Reshaping a helical minibinder, one trial at a time

The target was a dTDP-4-dehydrorhamnose 3,5-epimerase-like protein from Pseudomonadota, possibly one domain of it.

Target sequence: MVWRNSYLPTERFAYQVPQYADPRGVFVEMLKTPDCGQFSCFTAHPGITRGGHYHHTKTEKFLVIKGQALFRFRHLLTDERVELRTSGDKPQVVDTIPGWAHDITNVGTDEMVVVLWANEVFDREKPDTVGCGV

Starting 75-residue binder: HSDREEEERRVEFMLRFSEILLEALEDMLRRVEREDGGDDSEERREVIDFIRFLIRTVRALIERLRRELEELRSS

Structure prediction before any mutation:
């Protein structure tokens, strides 16, 4: 828990800056709250796929604010597959489902920008994100 | 001190990024609310509610970042 008081100096309320810039794009942890979740934003270049993982209990809400996205889901036990397209022009809230591997691909020609809200804060010591092909 | 200057630059970046994000979210909300379909579907309500939630969150973040920036510059 990094938050104690909204008026304390910045060393008590550390904000994440871009931590992961790589060939896929940029991922930014915008806000971590003590009790109710985490807000993040990421980008992806045309053709890039992000994700390829599942969660045991965490749920996430995604909103594509710019670009064209293809979400893919695969049920880990039955191998059932689902696809969903969304875009900044026709926004949809995409919920991840525990027990399904998921990824997101920029199927457009411009940079894709996505915001997400996770109902649990990412904990590097107890992660609930498992790499898995879709 | 170089650590403090780095921290100030980080806060300035986050503030600028958050302000741009807020504008994008507000533009999106206006577009979604103006669609003439008259659709009150649960799906549409969920999108609107989530965008509104994100706007409130980003506004709160901007307020905190502005306060942090003032503190860094005044000490």
């Amino acid at each position: 828990m990094v938050w104690r008081n909204s008026y304390l100096p910045t060393e008590r309320f550390a904000y994440q800056v871009p931590q992961y810039a790589d060939p896929r794009g940029v991922f930014v942890e915008m806000l971590k709250t003590p009790d109710c979740g985490q807000f993040s934003c990421f980008t992806a270049h045309p053709g890039i796929t992000r994700g390829g993982h599942y969660h045991h209990t965490k749920t996430e809400k995604f909103l594509v604010i710019k670009g064209q996205a293809l979400f893919r889901f695969r049920h880990l036990l039955t191998d059932e597959r689902v696809e969903l397209r969304t875009s900044g022009d026709k926004p949809q809230v995409v919920d991840t489902i525990p027990g399904w591997a998921h990824d997101i691909t920029n199927v457009g020609t411009d940079e894709m920008v996505v915001v997400l809200w996770a109902n649990e804060v990412f904990d590097r010591e107890k992660p609930d994100t498992v790499g898995c092909g879709v | 001190h170089s650590d403090r200057e780095e921290e100030e630059r980080r806060v300035e970046f986050m503030l600028r990024f958050s302000e741009i994000l807020l504008e994008a979210l507000e533009d999106m909300l206006r577009r979604v609310e103006r669609e003439d379909g008259g659709d009150d579907s649960e799906e549409r309500r969920e999108v609107i509610d989530f965008i509104r939630f994100l706007i409130r969150t980003v506004r709160a973040l901007i307020e905190r970042l502005r306060r942090e920036l003032e503190e860094l510059r005044s000490s």

Nothing here was measured; every structure and every effect on binding was a computational prediction.

The first trial combined Glu7Asp, Leu25Lys and Leu54Lys, and the prediction was strongly unfavorable. In the parent, meaning the best design so far, Leu54 on the binder's second helix rested against target Phe39. On the first helix, Leu25 grazed target Leu63 and Ile65, while Glu7 had no lasting contact. The variant could not be placed reliably on the target. Burying two charges against greasy side chains was a plausible cause, though neither lysine was tested alone.

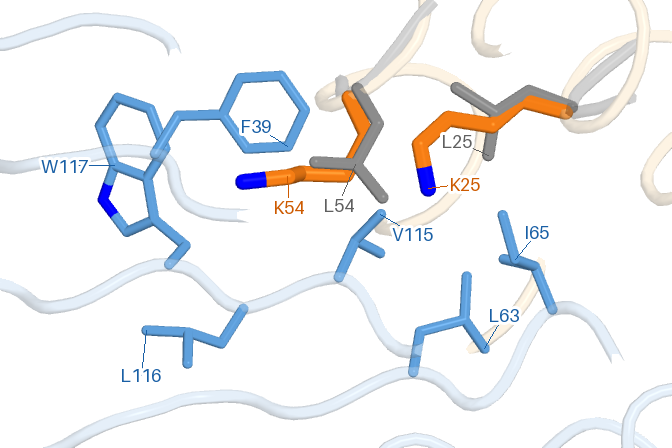
Leu54Lys and Leu25Lys, laid onto the parent's pose near target Phe39, Leu63 and Ile65, with old side chains gray, new ones orange and target residues blue. The close-ups each come from a single predicted structure, whose polar contacts are dashed; the text counts only contacts that most of the models share.

Met14Phe, Leu21Tyr and Glu71Asp came next, with a large predicted loss in complex formation. On the first helix, Met14 had lain against target Val17, Val28 and Met30, and Leu21 against target Phe39 and Val115. Glu71 had no regular partner. No dependable pose emerged, perhaps because rigid rings could not fit where more adaptable chains had been.

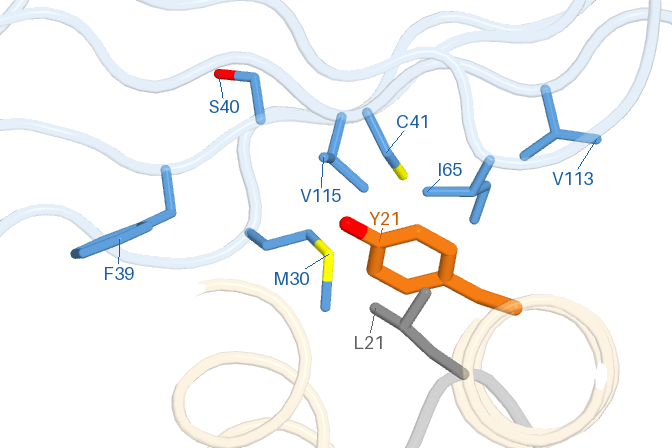
Leu21Tyr among target Met30, Phe39, Cys41 and Val115.

With Phe17Ser, Arg64Trp and Glu71His, the binder was predicted to hold the target much more weakly. Its Phe17 had covered target Met30 and Cys41, and Arg64, late in the second helix, had leaned on target Tyr15. The variant's position was uncertain. Serine would leave most of the ring's space empty, and tryptophan would add bulk, but the blame could not be divided.

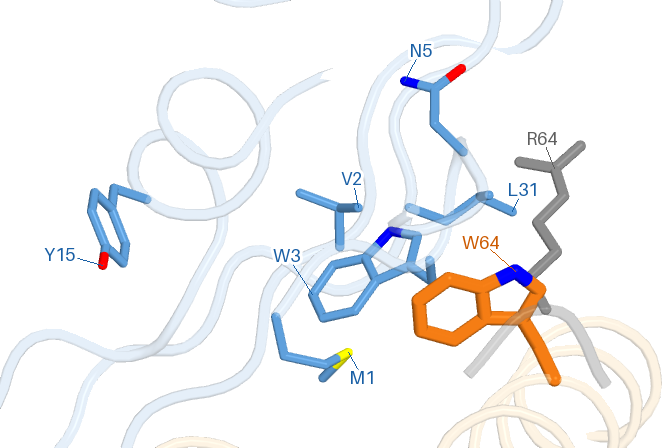
Arg64Trp near target Trp3, Tyr15 and Leu31.

For Phe13Tyr, Glu46Asp and Glu71Lys, the binding outlook was strongly negative. Of these binder residues only Glu46 had reached the target, brushing Val93 from the second helix. The model found no trustworthy arrangement, and such sparse contacts did not explain why.

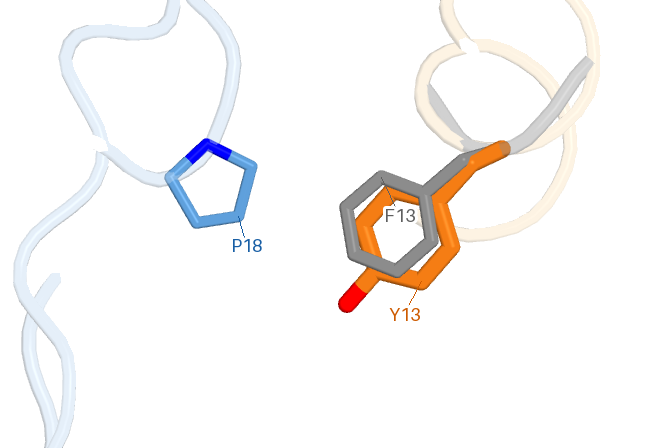
Phe13Tyr, laid onto the parent's pose near target Pro18.

The call for Arg30Ala was that predicted binding stayed about flat. The pose shifted, but neither side chain at this first-helix position kept contact with the target, so the arginine seemed dispensable. The starting design remained the parent.

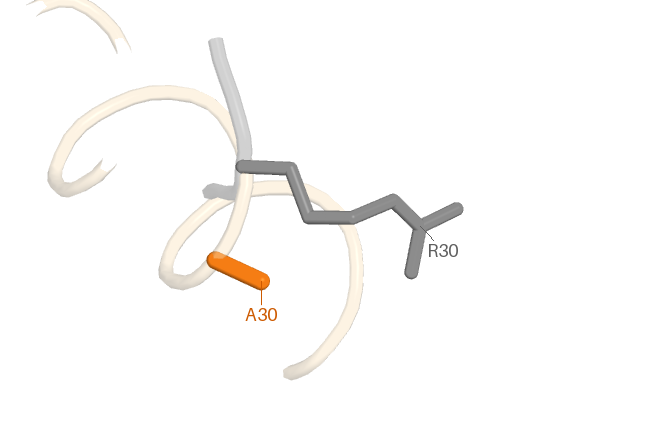
Arg30Ala, with no target residue close enough to be drawn.

Phe13Trp, Glu19Gln and Leu61Val together were computed to be favorable. Binder Phe13 had lacked a stable contact, whereas tryptophan reached target Val17 and Val28. On the second helix, Leu61 had sat against target Tyr15 and Met30, and valine only skimmed Met30 and Leu31. Position 19 stayed out of contact. The pose moved, bringing binder Thr57 onto target Phe39. The larger ring may have helped by covering more nonpolar surface, although it was not tested separately. All three substitutions entered the new parent.

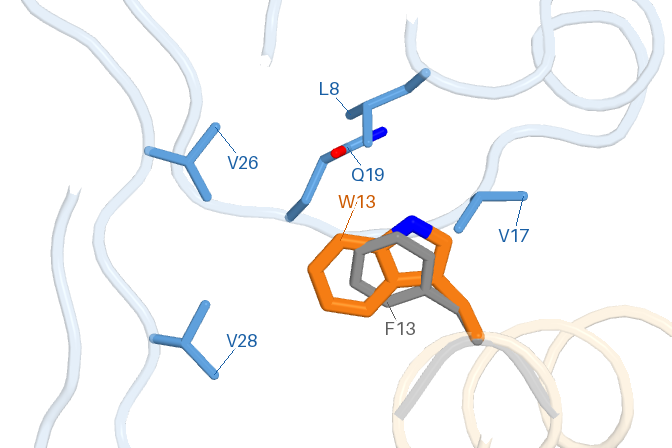
Phe13Trp near target Val17, Val26 and Val28, with the old binder laid onto the new pose.

Leu54Ser, on its own, brought a predicted gain in complex formation. Serine still touched target Phe39, as leucine had, but its neighbors rearranged. Binder Leu21 and Val58 picked up target Met30, and Thr57 picked up target Leu31. In exchange, binder Phe17 lost target Met30, Leu21 lost Phe39, and Val32 lost Pro91. One reading was that a small side chain let the helices settle better, which would also fit the earlier loss in the variant carrying a long lysine here. Ser54 was carried forward.

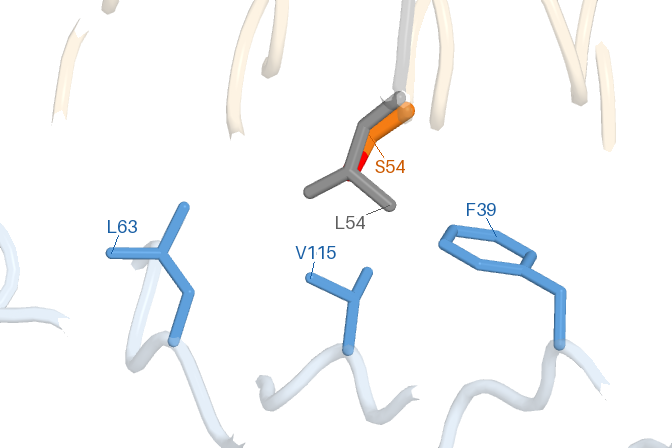
Leu54Ser beside target Phe39, Leu63 and Val115.

All told, the Ile20Phe variant was expected to bind about as well as the parent. On the first helix, isoleucine had touched the target's Phe13, while the new ring met target Lys66 and Val113 in a shifted pose. Binder Leu21 gained target Ile65, but Trp13 lost target Val17 and Val58 lost target Met30. The exchanges apparently canceled, and the substitution was not kept.

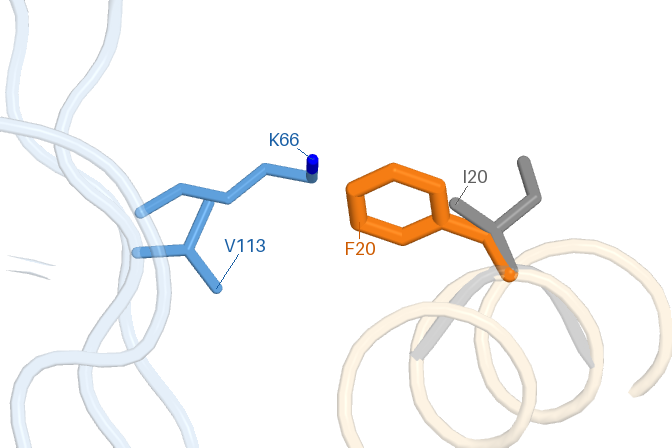
Ile20Phe near target Lys66 and Val113, with the old binder laid onto the new pose.

The outlook for Arg16Asn, Leu21Arg and Phe50Tyr was a steep fall in predicted binding. Binder Arg16 had been close to the like charge of target Arg12, so removing it might have offered relief. But Leu21 had nestled against target Met30, Cys41 and Val115, and Phe50, on the second helix, against target Lys61, Leu63, Val93 and Trp117. No convincing complex remained. A charge and a hydroxyl would both be costly to bury in such largely nonpolar sites without partners.

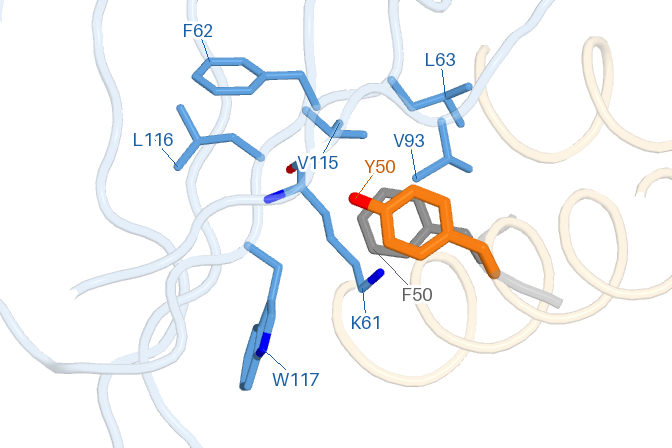
Phe50Tyr, laid onto the parent's pose among target Lys61, Leu63, Val93 and Trp117.

For Ile20Leu, Val47Ala and Phe53Met, predicted binding was sharply down. Binder position 20 traded target Phe13 for Tyr7. On the second helix, Val47 had pressed against Pro91 and Gln92 in a target loop, whereas alanine only brushed Pro91 and Val93. Methionine at 53 still met target Trp117, but without phenylalanine's flat aromatic face. Binder Val32 regained target Pro91, yet that did not compensate. Thinner packing at 47 and 53 could have been responsible.

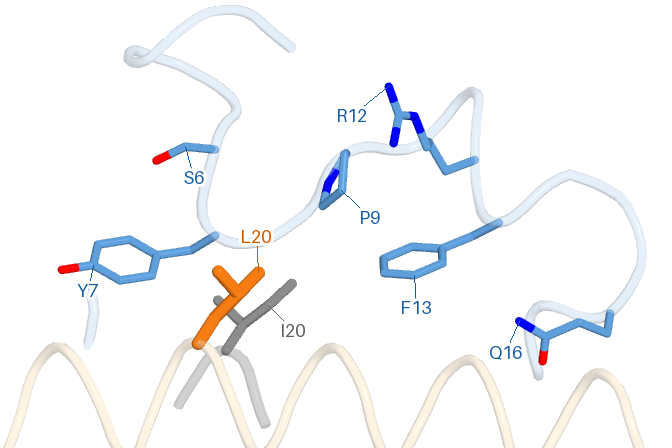
Ile20Leu near target Tyr7, Arg12 and Phe13.

Ala60Gly had essentially no computed effect. Neither residue at this second-helix position engaged the target. Glycine generally makes a helix less stable, but no clear penalty appeared, and the parent kept its alanine.

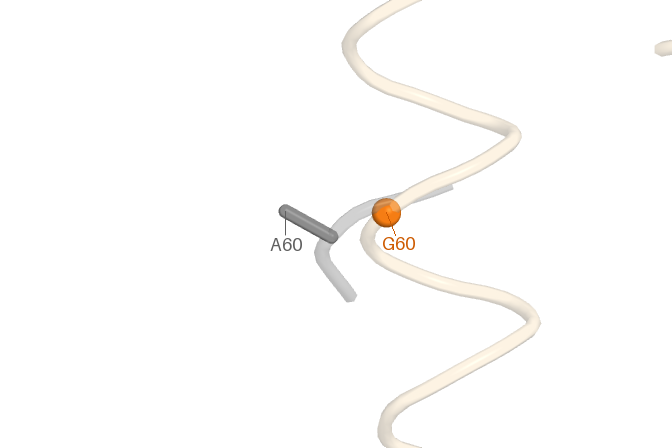
Ala60Gly, with no target residue near enough to show.

Glu43Thr made little difference to predicted complex formation. Early in the binder's second helix, glutamate had made no lasting contact, while threonine reached target Gln92. Binder Ile51 also gained target Leu63. Extra contacts did not necessarily make a better design, and the parent stood.

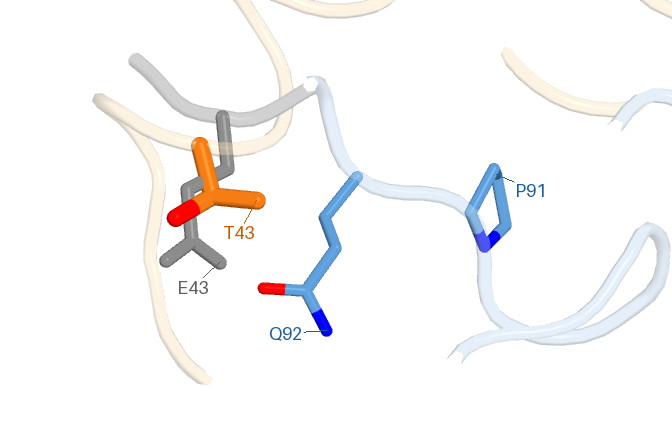
Glu43Thr beside target Pro91 and Gln92.

The variant with Leu21Trp, Arg31His and Val61Tyr was modelled as binding far more weakly. Binder Leu21 had occupied its site by target Met30, Cys41 and Val115, and Val61 had touched target Met30. Arg31, late in the first helix, had hydrogen-bonded to the backbone of target Gly88. No reliable pose was found. The two large rings may have crowded the surface around Met30, and histidine may have been too short for the hydrogen bond.

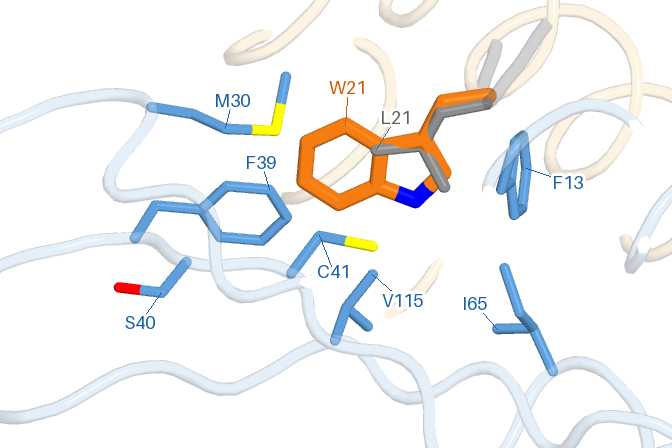
Leu21Trp, laid onto the parent's pose among target Met30, Phe39, Cys41 and Val115.

Met14Asn, Ile20Met and Met28Trp had a strongly negative binding outlook. Along the first helix, Met14 had contacted target Val28, Ile20 target Phe13, and Met28 target Ile65, Gly88 and Pro91. The variant's placement was again unresolved. A polar amide against valine, or a bulky ring against the target loop, could each have disrupted the fit.

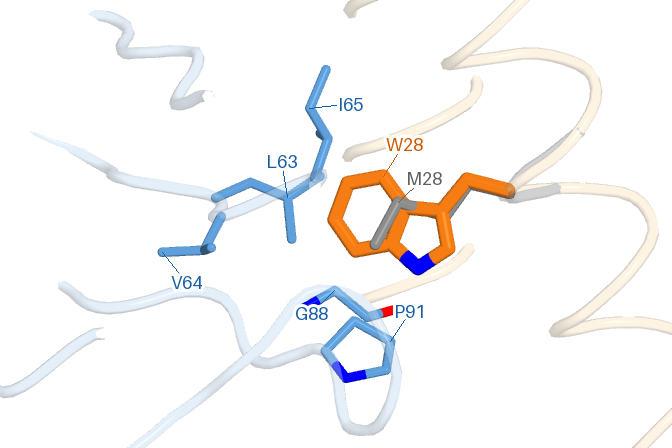
Met28Trp, laid onto the parent's pose near target Ile65, Gly88 and Pro91.

The call on Asp3Ala, Arg10Gln and Glu23Arg was roughly unchanged predicted binding. Of these first-helix residues, only Arg10 had so much as grazed the target, at Tyr20, and none of the replacements held a contact. The pose shifted and binder Trp13 lost target Val17. These peripheral positions seemed tolerant of changes in charge, and the parent stayed as it was.

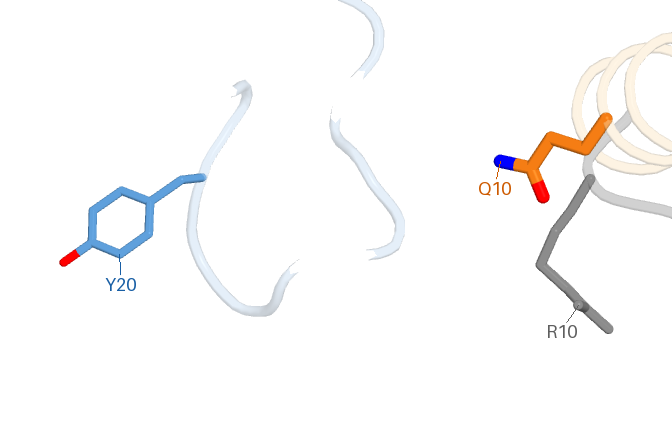
Arg10Gln near target Tyr20.

Leu21Tyr, this time alone, was predicted to be strongly unfavorable. Leucine had fitted against target Met30, Cys41 and Val115, and with tyrosine the binder had no credible pose. Here one substitution was enough to cause the loss. Together with the arginine and tryptophan variants, it suggested that this site had little room for anything larger or more polar than leucine.

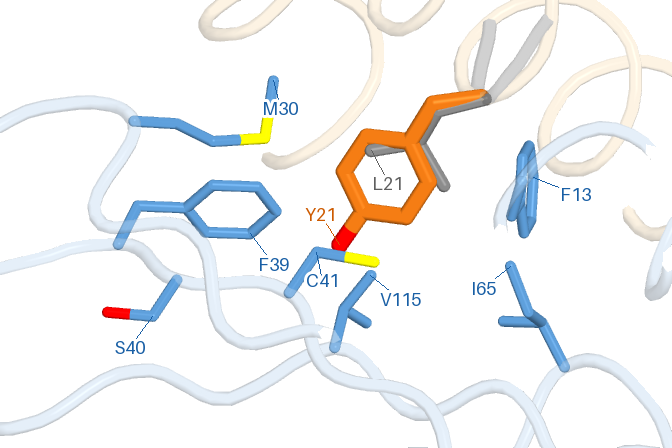
Leu21Tyr, laid onto the parent's pose among target Met30, Cys41 and Val115.

Arg10Gln, Met28Leu and Thr57Ile gave a predicted gain in complex formation. Binder position 10 exchanged a light touch on target Tyr20 for light touches on Val17 and Gln19. Leu28 retained target Ile65 but gave up methionine's contacts with Gly88 and Pro91. On the second helix, Ile57 kept threonine's contacts with target Leu31 and Phe39 and added Trp117. As the pose shifted, binder Ile51 met target Leu63, and Arg64 lay against target Phe13 and hydrogen-bonded to the backbone of target Thr10. Replacing a hydroxyl with hydrocarbon at 57 plausibly suited those nonpolar neighbors, but no variant isolated it. All three substitutions were kept.

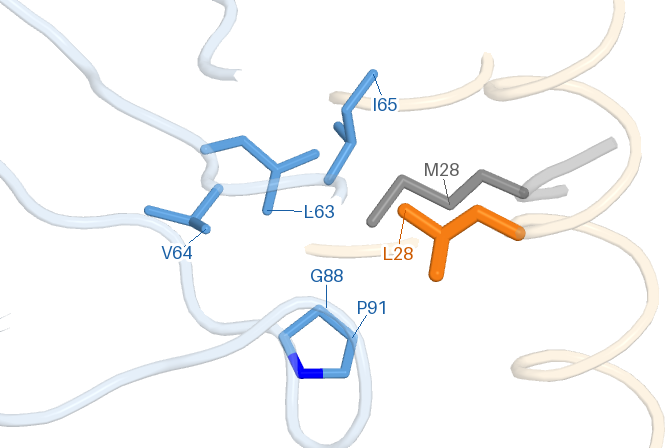
Met28Leu near target Leu63, Ile65, Gly88 and Pro91.

That design was the best overall, with a confidently modelled interface and far better predicted binding than the start. It carried Arg10Gln, Phe13Trp, Glu19Gln, Met28Leu, Leu54Ser, Thr57Ile and Leu61Val.

Final sequence: HSDREEEERQVEWMLRFSQILLEALEDLLRRVEREDGGDDSEERREVIDFIRFSIRIVRAVIERLRRELEELRSS

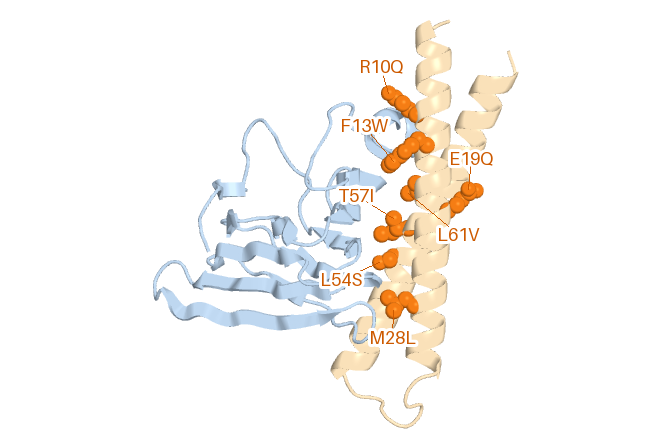
The whole final complex, with the target pale blue, the binder pale orange and the side chains that differ from the start as orange spheres.

So what did this target want? The predictions favored two helices presenting well-fitted nonpolar side chains to its strands. On the binder's first helix, Trp13, Met14 and Phe17 together covered target Val17, Val28, Met30 and Cys41. Position 21 called for a compact aliphatic chain such as leucine against target Met30, Cys41 and Val115, while Leu25 and Leu28 met target Ile65.

On the second helix, the favored design placed aromatic Phe50 and Phe53 against target Trp117, Val47 against target Pro91, and Ile51 against target Leu63. A small serine at 54 was preferred to leucine beside target Phe39, with branched Ile57, Val58 and Val61 covering the patch formed by target Met30, Leu31 and Phe39. Polar contacts lay around this core. Binder Arg31 bonded to the backbone of target Gly88 and Asp89, Arg64 to that of Thr10, and Glu46 formed a salt bridge with target Lys61, though close to the like charge of Asp95.

The predictions argued most directly against tyrosine at binder position 21. Less certainly, because the substitutions came in groups, they disfavored charges at 21, 25 and 54, large rings at 14, 21, 28 and 61, polar groups at 14, 17 and 50, and reduced packing at 47 and 53. Changes at positions away from the target, such as 30 and 60, offered no predicted benefit.